The target is the type IV secretion system putative lipoprotein VirB7: MRRSFFGLVLAAGLAACAHAPGELVRTEGMPGQLEPIHAAAFTRDLAVFRVSSNGCTDKGDVKPFITRLKDSAVITLRRLDEDRCTRPVKDGVQLQWTFEELGLPPGANVVVNNPYLLNGDAGVAQ

The starting binder is a nanobody, numbered sequentially along its chain: QVQLVESGGGLVQPGGSLRLSCAASGFTISDYLMTWVRQAPGKGPEWIADITPDGKIYRDDSTKGRFTISRDNAKNTLYLQMTSLKPEDTALYYCTADPFVSGVVLVDGSYRGPGTQVTVSS

Backbone model:
Amino acid sequence: MRRSFFGLVLAAGLAACAHAPGELVRTEGMPGQLEPIHAAAFTRDLAVFRVSSNGCTDKGDVKPFITRLKDSAVITLRRLDEDRCTRPVKDGVQLQWTFEELGLPPGANVVVNNPYLLNGDAGVAQ
Amino acid sequence: QVQLVESGGGLVQPGGSLRLSCAASGFTISDYLMTWVRQAPGKGPEWIADITPDGKIYRDDSTKGRFTISRDNAKNTLYLQMTSLKPEDTALYYCTADPFVSGVVLVDGSYRGPGTQVTVSS
Repeated sequence: MRRSFFGLVLAAGLAACAHAPGELVRTEGMPGQLEPIHAAAFTRDLAVFRVSSNGCTDKGDVKPFITRLKDSAVITLRRLDEDRCTRPVKDGVQLQWTFEELGLPPGANVVVNNPYLLNGDAGVAQ
Repeated sequence: QVQLVESGGGLVQPGGSLRLSCAASGFTISDYLMTWVRQAPGKGPEWIADITPDGKIYRDDSTKGRFTISRDNAKNTLYLQMTSLKPEDTALYYCTADPFVSGVVLVDGSYRGPGTQVTVSS
């Protein structure tokens, strides 16, 4: 009873507050699969992401969706082709796009819409 | 000038089938990421399936065995074939078109139709 009650309450509470991280634009109903990412980093003209892989994920499988707001560009990564390999990569793989590829000027103000993969045991950037 | 118009919805009994159409005008659907989305009353929009300009199809697992997306480029029309319909499939079904440029999806340039109602009830 207590575990089921707490589980339901936590799930309901999190759903009710779901406009917190990653809710700059609505992600529901968008094409492909939204998934948590491992990391994101930006330079003046480069966007770098670390994403999950079963051994065969590349830029053909994960696509950036760009939403341009007045003062920023919101980047949402979505998987548009399944990774059918069977060799999971523990720390994920790095994918990157230039701002030119994203249709953004150098120095553009960018924000990531994806939730981050959280695990309390590791989380050390290499 | 740009328009998406869905049709083929209606009232159907559980276990029935429907074929939805999304007719596009003012643009060429084979240049866009075309998507079916549904929205039930009081719920957020739910992605069903999409097809890329080069013909790759992605489907949500919950409807994968029952719903099939396709397109006819000559008619500039997107389709959703639905089978084994259940009461929980009751929703407004609409299509979207997103520009797909050099492997990047530009969401701010998208189009959406008004939708067609599907009601599954005995």

All structures and outcomes here are computed predictions, and none has been confirmed by experiment.

Should F100Y be made in the starting binder, recognition of the target is predicted to improve greatly. The phenylalanine, in CDR3, rests against target K63, whereas the tyrosine only grazes it. Elsewhere, binder Y58 gains a hydrogen bond to the backbone of target G60, and binder W47 loses contact with target G29. A ring with a hydroxyl may suit the neighboring lysine, though the contacts do not explain so large a gain. This mutant becomes the best design so far.

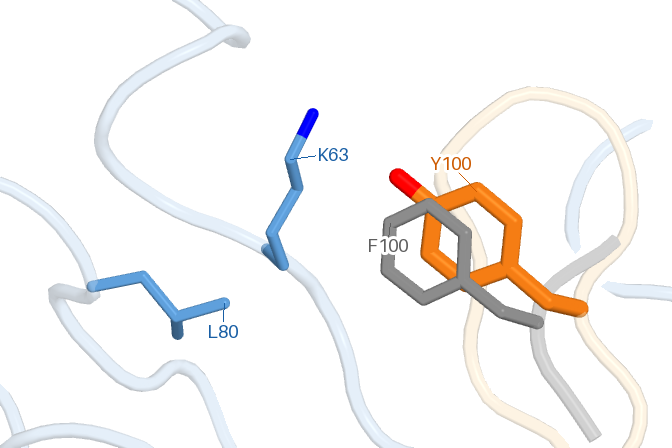
F100Y beside target K63 and L80, with the old side chain in gray, the new one in orange and target residues in blue. Only one of the repeated predictions is pictured each time, with dashes for its possible hydrogen bonds; the text goes by what most predictions agree on, which may be fewer bonds.

If D108Q is added, the binder is expected to bind far worse. In the best design so far, this CDR3 aspartate lies against target R68 and forms a salt bridge with it. The mutant cannot be placed reliably on the target, so its contacts are unknown. Glutamine is longer and neutral, which suggests that a short, acidic side chain matters beside the arginine. D108 stays.

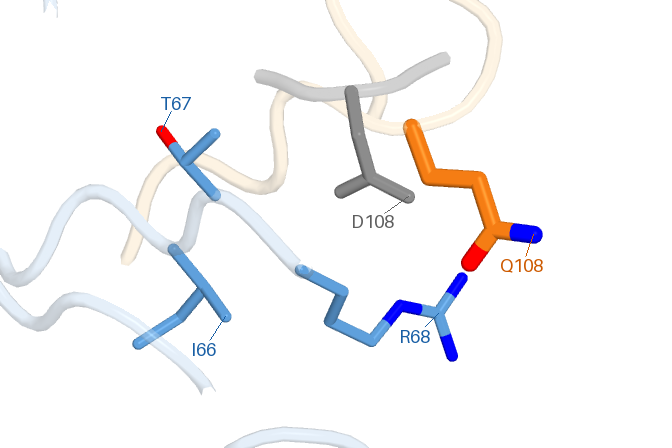
D108Q laid onto the earlier design's pose, near target I66, T67 and R68.

As for Y58M, the binder ends up with better predicted binding. The CDR2 tyrosine touches target L80 and D81, besides its hydrogen bond to G60. Methionine gives up that bond but lies along the whole target stretch from R79 to E82, perhaps because a flexible chain follows the loop more easily than a ring. Binder L33 also gains packing on target P31, F65 and L80. Like charges move apart too: binder D61 from target E82, and binder K64 from target R84. Y58M is carried forward with F100Y.

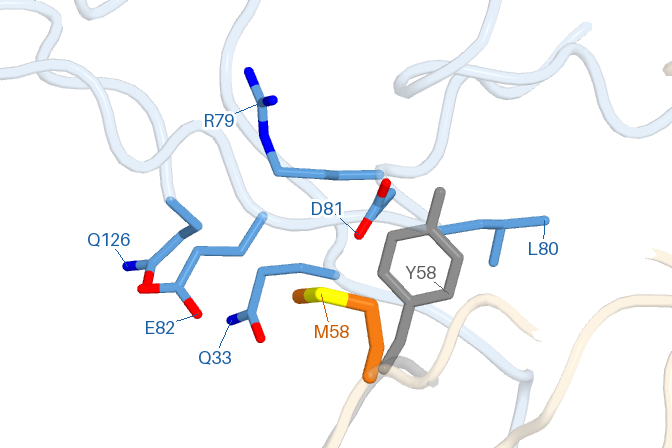
Y58M, with the old binder laid onto the new pose, near target Q33, R79, L80, D81 and E82.

The next mutant, V104H/D108Y, is modelled to bind far more weakly than the best design so far. Before these CDR3 edits, V104 sits against target P64 and L102, and D108 hydrogen-bonds to the backbone of target R68. Afterward, no dependable pose emerges. A polar histidine may fit the hydrophobic patch poorly, and tyrosine removes the charge near the arginine, but the two effects cannot be separated. Neither edit is kept.

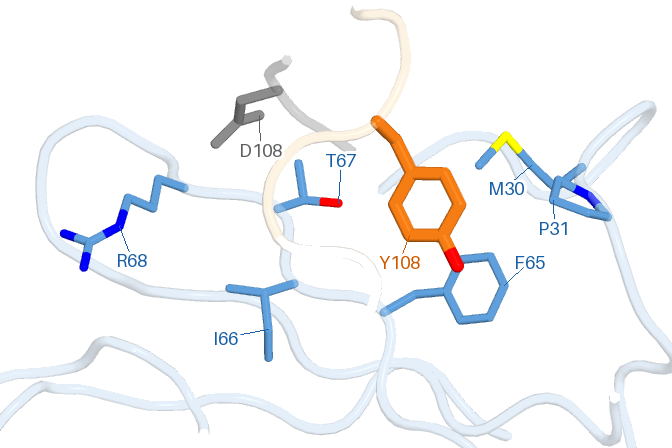
D108Y laid onto the earlier design's pose, near target M30, P31 and F65 to R68.

With L33I/V107R, the binder's computed hold on the target is much looser. In CDR1, isoleucine keeps the leucine's contact with target P31 but loses F65 and L80. In CDR3, arginine preserves the valine's backbone hydrogen bond to target I66 and its packing on M30, F65 and I66, and adds T67. Framework P45 and W47 lose target G29 and M30 respectively. Lost hydrophobic packing or a charge among nonpolar groups could be responsible, and both edits are dropped.

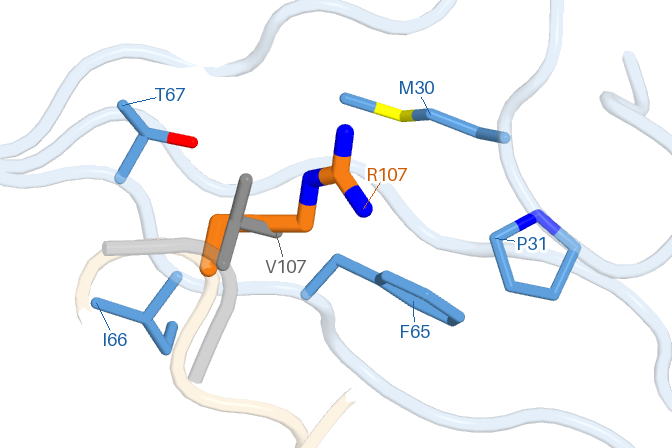
V107R among target M30, P31, F65, I66 and T67.

If L33F were made, binding would be expected to suffer badly. Phenylalanine reaches the same target residues as leucine: P31, F65 and L80. Around it, however, binder T35 leaves target P31, binder D50 loses its hydrogen bond to the backbone of target G32, and binder M58 leaves target R79. The larger ring plausibly props the surfaces apart, keeping its own contacts at its neighbors' expense. L33 is retained.

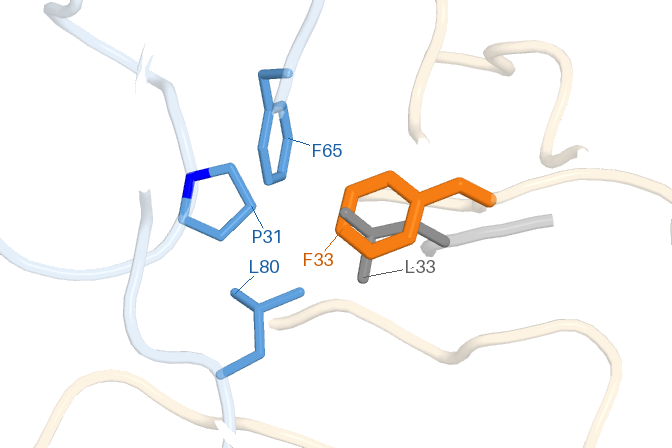
L33F against target P31, F65 and L80.

Should Y100W be made, predicted recognition continues essentially unaltered. Tyrosine only brushes target K63 and L80, while tryptophan packs against both. Binder V104 gains contact with target I66, but binder P45 loses its backbone hydrogen bond to target G29. The position seems to accept either aromatic ring bearing a polar group, with no net reward for extra bulk. The tyrosine stays.

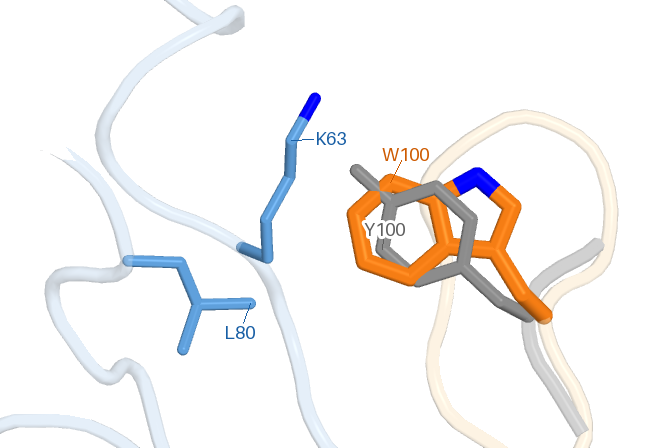
Y100W beside target K63 and L80.

If Y100R is made instead, the binder is predicted to bind far worse. The tyrosine's light contacts with target K63 and L80 give way to a complex too uncertain to interpret. Arginine removes the aromatic ring and would bring a positive charge close to the lysine, so repulsion is a reasonable guess. The edit is discarded.

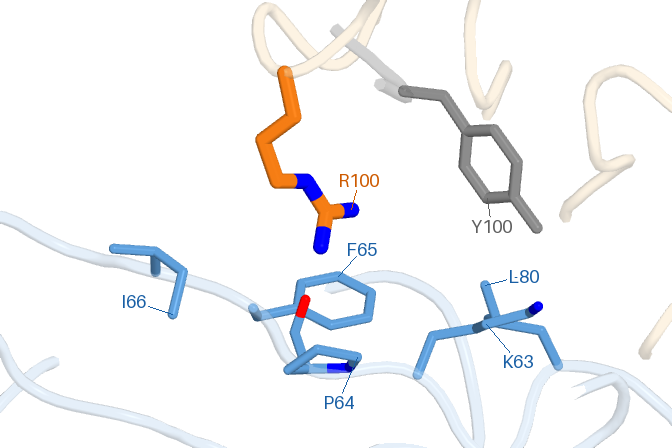
Y100R laid onto the earlier design's pose, near target K63 to I66 and L80.

As for V105M, modelled binding ends up much weaker. Both valine and methionine at this CDR3 position touch target F65 and make backbone hydrogen bonds to P64 and I66, as paired strands do. Yet the mutant loses the hydrogen bonds from binder P45 to target G29 and from binder D108 to target R68. Compact, beta-branched valine favors strand geometry, and the longer methionine may shift how the binder sits. V105 remains.

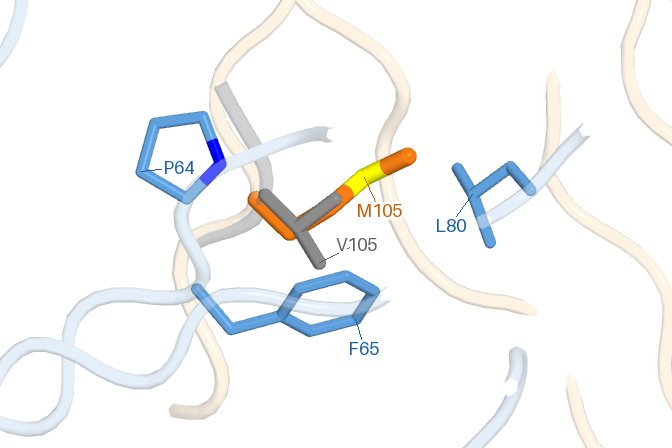
V105M near target P64, F65 and L80.

The T52Y mutant is computed to bind far more weakly than the best design so far. This CDR2 threonine nestles against target L80, and with tyrosine in its place there is no trustworthy arrangement of the two chains. The space beside the leucine is probably too tight for a ring. The threonine is kept.

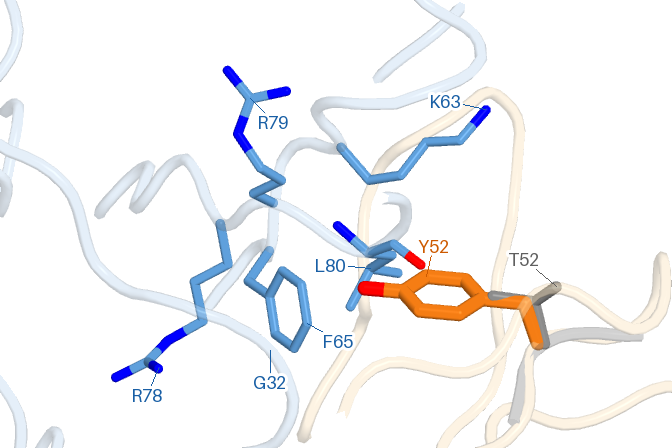
T52Y laid onto the earlier design's pose, near target G32, K63, F65 and R78 to L80.

With K56F, the predicted hold is neither appreciably tighter nor looser. The CDR2 lysine lies against target D81 and forms a salt bridge with it, while phenylalanine keeps only the packing. The bridge may contribute little, as is common when water competes for the charges, or the ring may make up for its loss. The edit is not carried forward.

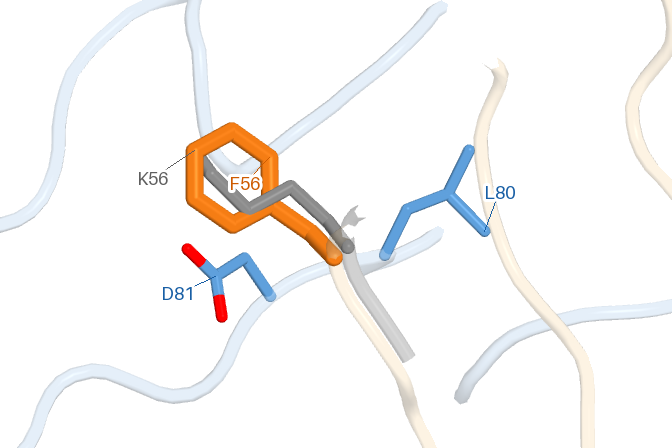
K56F beside target L80 and D81.

If T52W were made, binding would be severely compromised, according to the prediction. Tryptophan still touches target L80, as threonine does, and binder V104 gains target I66. However, binder L33 loses target L80, binder T35 loses target P31, and binder P45 loses its backbone bond to target G29. A second poor result with a large ring supports the idea that this position is crowded. T52 stays.

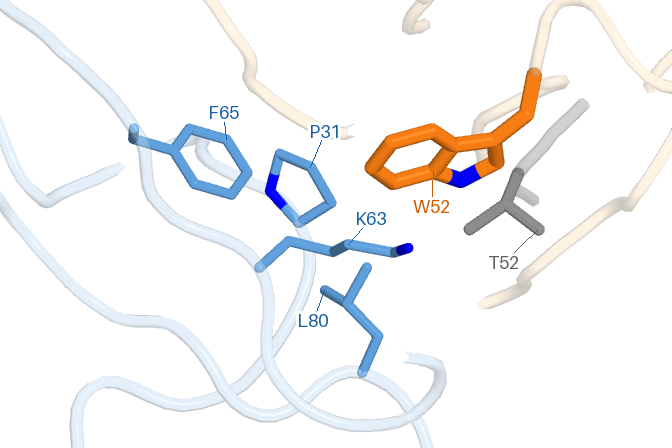
T52W near target P31, K63, F65 and L80.

Should R59S/D98Y be made, recognition is expected to improve. In CDR2, R59 has no consistent partner on the target, and serine only skims target Q33. In CDR3, D98 hardly reaches target P31, whereas tyrosine settles on both M30 and P31. Aromatic rings generally pack well on methionine and proline, which makes a plausible explanation, but the edits arrive together and neither can take sole credit. Both join the best design so far.

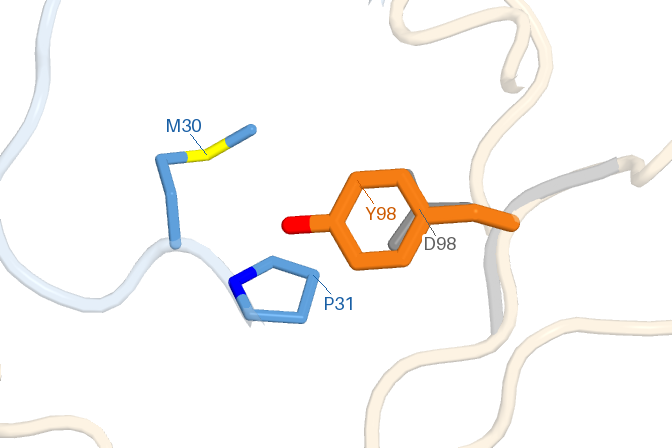
D98Y against target M30 and P31.

If G103M is made, the binder is modelled to bind worse. The CDR3 glycine makes only glancing contact with target K63 and P64. Methionine leans on target K59 and K63, and binder V104 gains target I66, so the contacts do not explain the decline. Glycine may allow a loop shape that is harder to adopt with a side chain. G103 is retained.

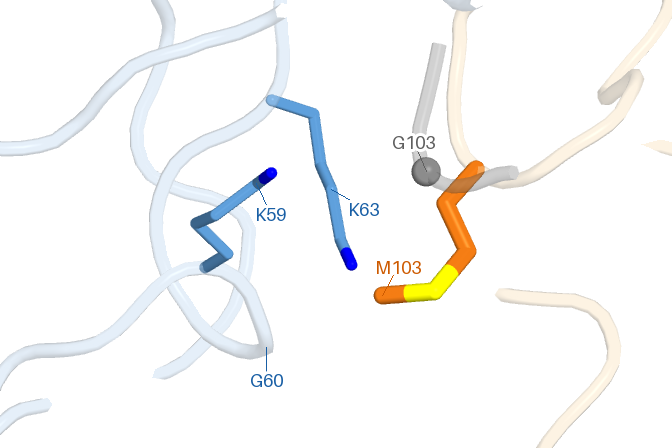
G103M near target K59, G60 and K63.

As for Y98V, the binder ends up far worse in predicted binding. Tyrosine covers target M30 and P31, while the valine mutant finds no reliable position on the target. Being hydrophobic is apparently not enough here, and the ring's reach or flat face may be what counts. This favors keeping Y98, although it leaves the contribution of R59S unresolved.

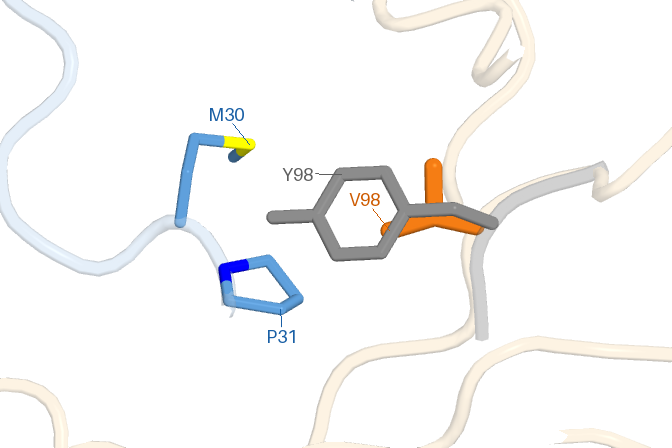
Y98V beside target M30 and P31.

Evaluated again, now alongside S59 and Y98, T52Y gives far weaker computed binding than the best design so far. This time there is a pose to read, and tyrosine touches target L80 as threonine does. Binder L33 loses target F65 and L80, binder W47 loses target G32, and binder D61 approaches the like charge of target E82. A salt bridge gained between binder D108 and target R68 does not compensate. Crowding again seems likely, and the edit is dropped.

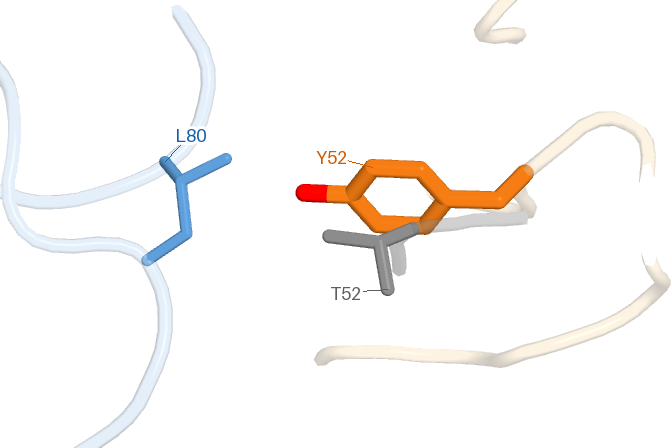
T52Y against target L80.

With L106V, the expected hold on the target stays about the same. The CDR3 leucine just reaches target I66, and valine lightly touches I66 and R68. Binder D108 gains a salt bridge to target R68, while binder M58 loses target R79. Side chains alternate direction along a strand, so this one may point mostly away from the surface its neighbors engage. L106 is left in place.

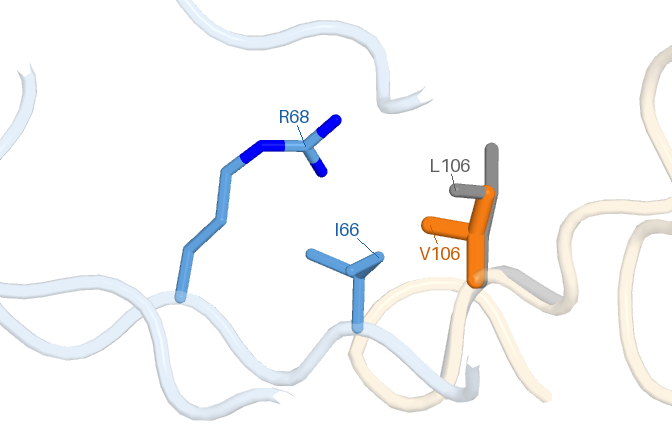
L106V near target I66 and R68.

The best design overall carries Y58M/R59S/D98Y/F100Y, has a confidently modelled interface and is predicted to bind far better than the start: QVQLVESGGGLVQPGGSLRLSCAASGFTISDYLMTWVRQAPGKGPEWIADITPDGKIMSDDSTKGRFTISRDNAKNTLYLQMTSLKPEDTALYYCTAYPYVSGVVLVDGSYRGPGTQVTVSS

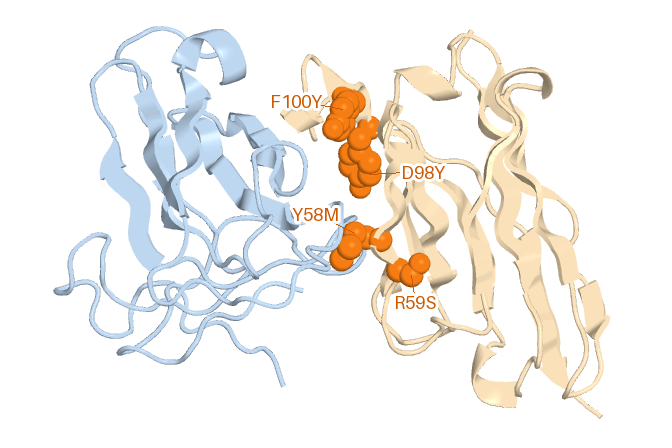
The whole final complex, with the target in pale blue, the binder in pale orange and the side chains that differ from the start as orange spheres.

Against this target, the predictions favor a CDR3 that pairs with the target strand from K63 to R68. Binder V105 and V107 supply backbone hydrogen bonds and compact hydrophobic packing on target F65, while binder V104 covers target P64 and L102. At the ends of that strand, they favor binder D108 near target R68, and tyrosine or tryptophan at binder position 100 near target K63, with which the final tyrosine forms a hydrogen bond.

The target loop from E28 to Q33 is best met by mostly hydrophobic and aromatic packing, from binder L33, T35 and Y98 and framework V37, P45 and W47, with binder D50 bonding to the backbone of target G32. Binder S59 accompanies Y98, but its own value is untested. Along the target loop from R79 to E82, the predictions prefer a flexible methionine at binder position 58 and a small threonine at 52. Binder positions 56 and 106 tolerate the edits tried.

The predictions argue against large rings at binder positions 33 and 52, valine at 98, arginine at 100, methionine at 103 or 105, and replacing the aspartate at 108. A bulkier side chain often keeps its own contacts while others are lost, so each edit is best judged across the whole interface.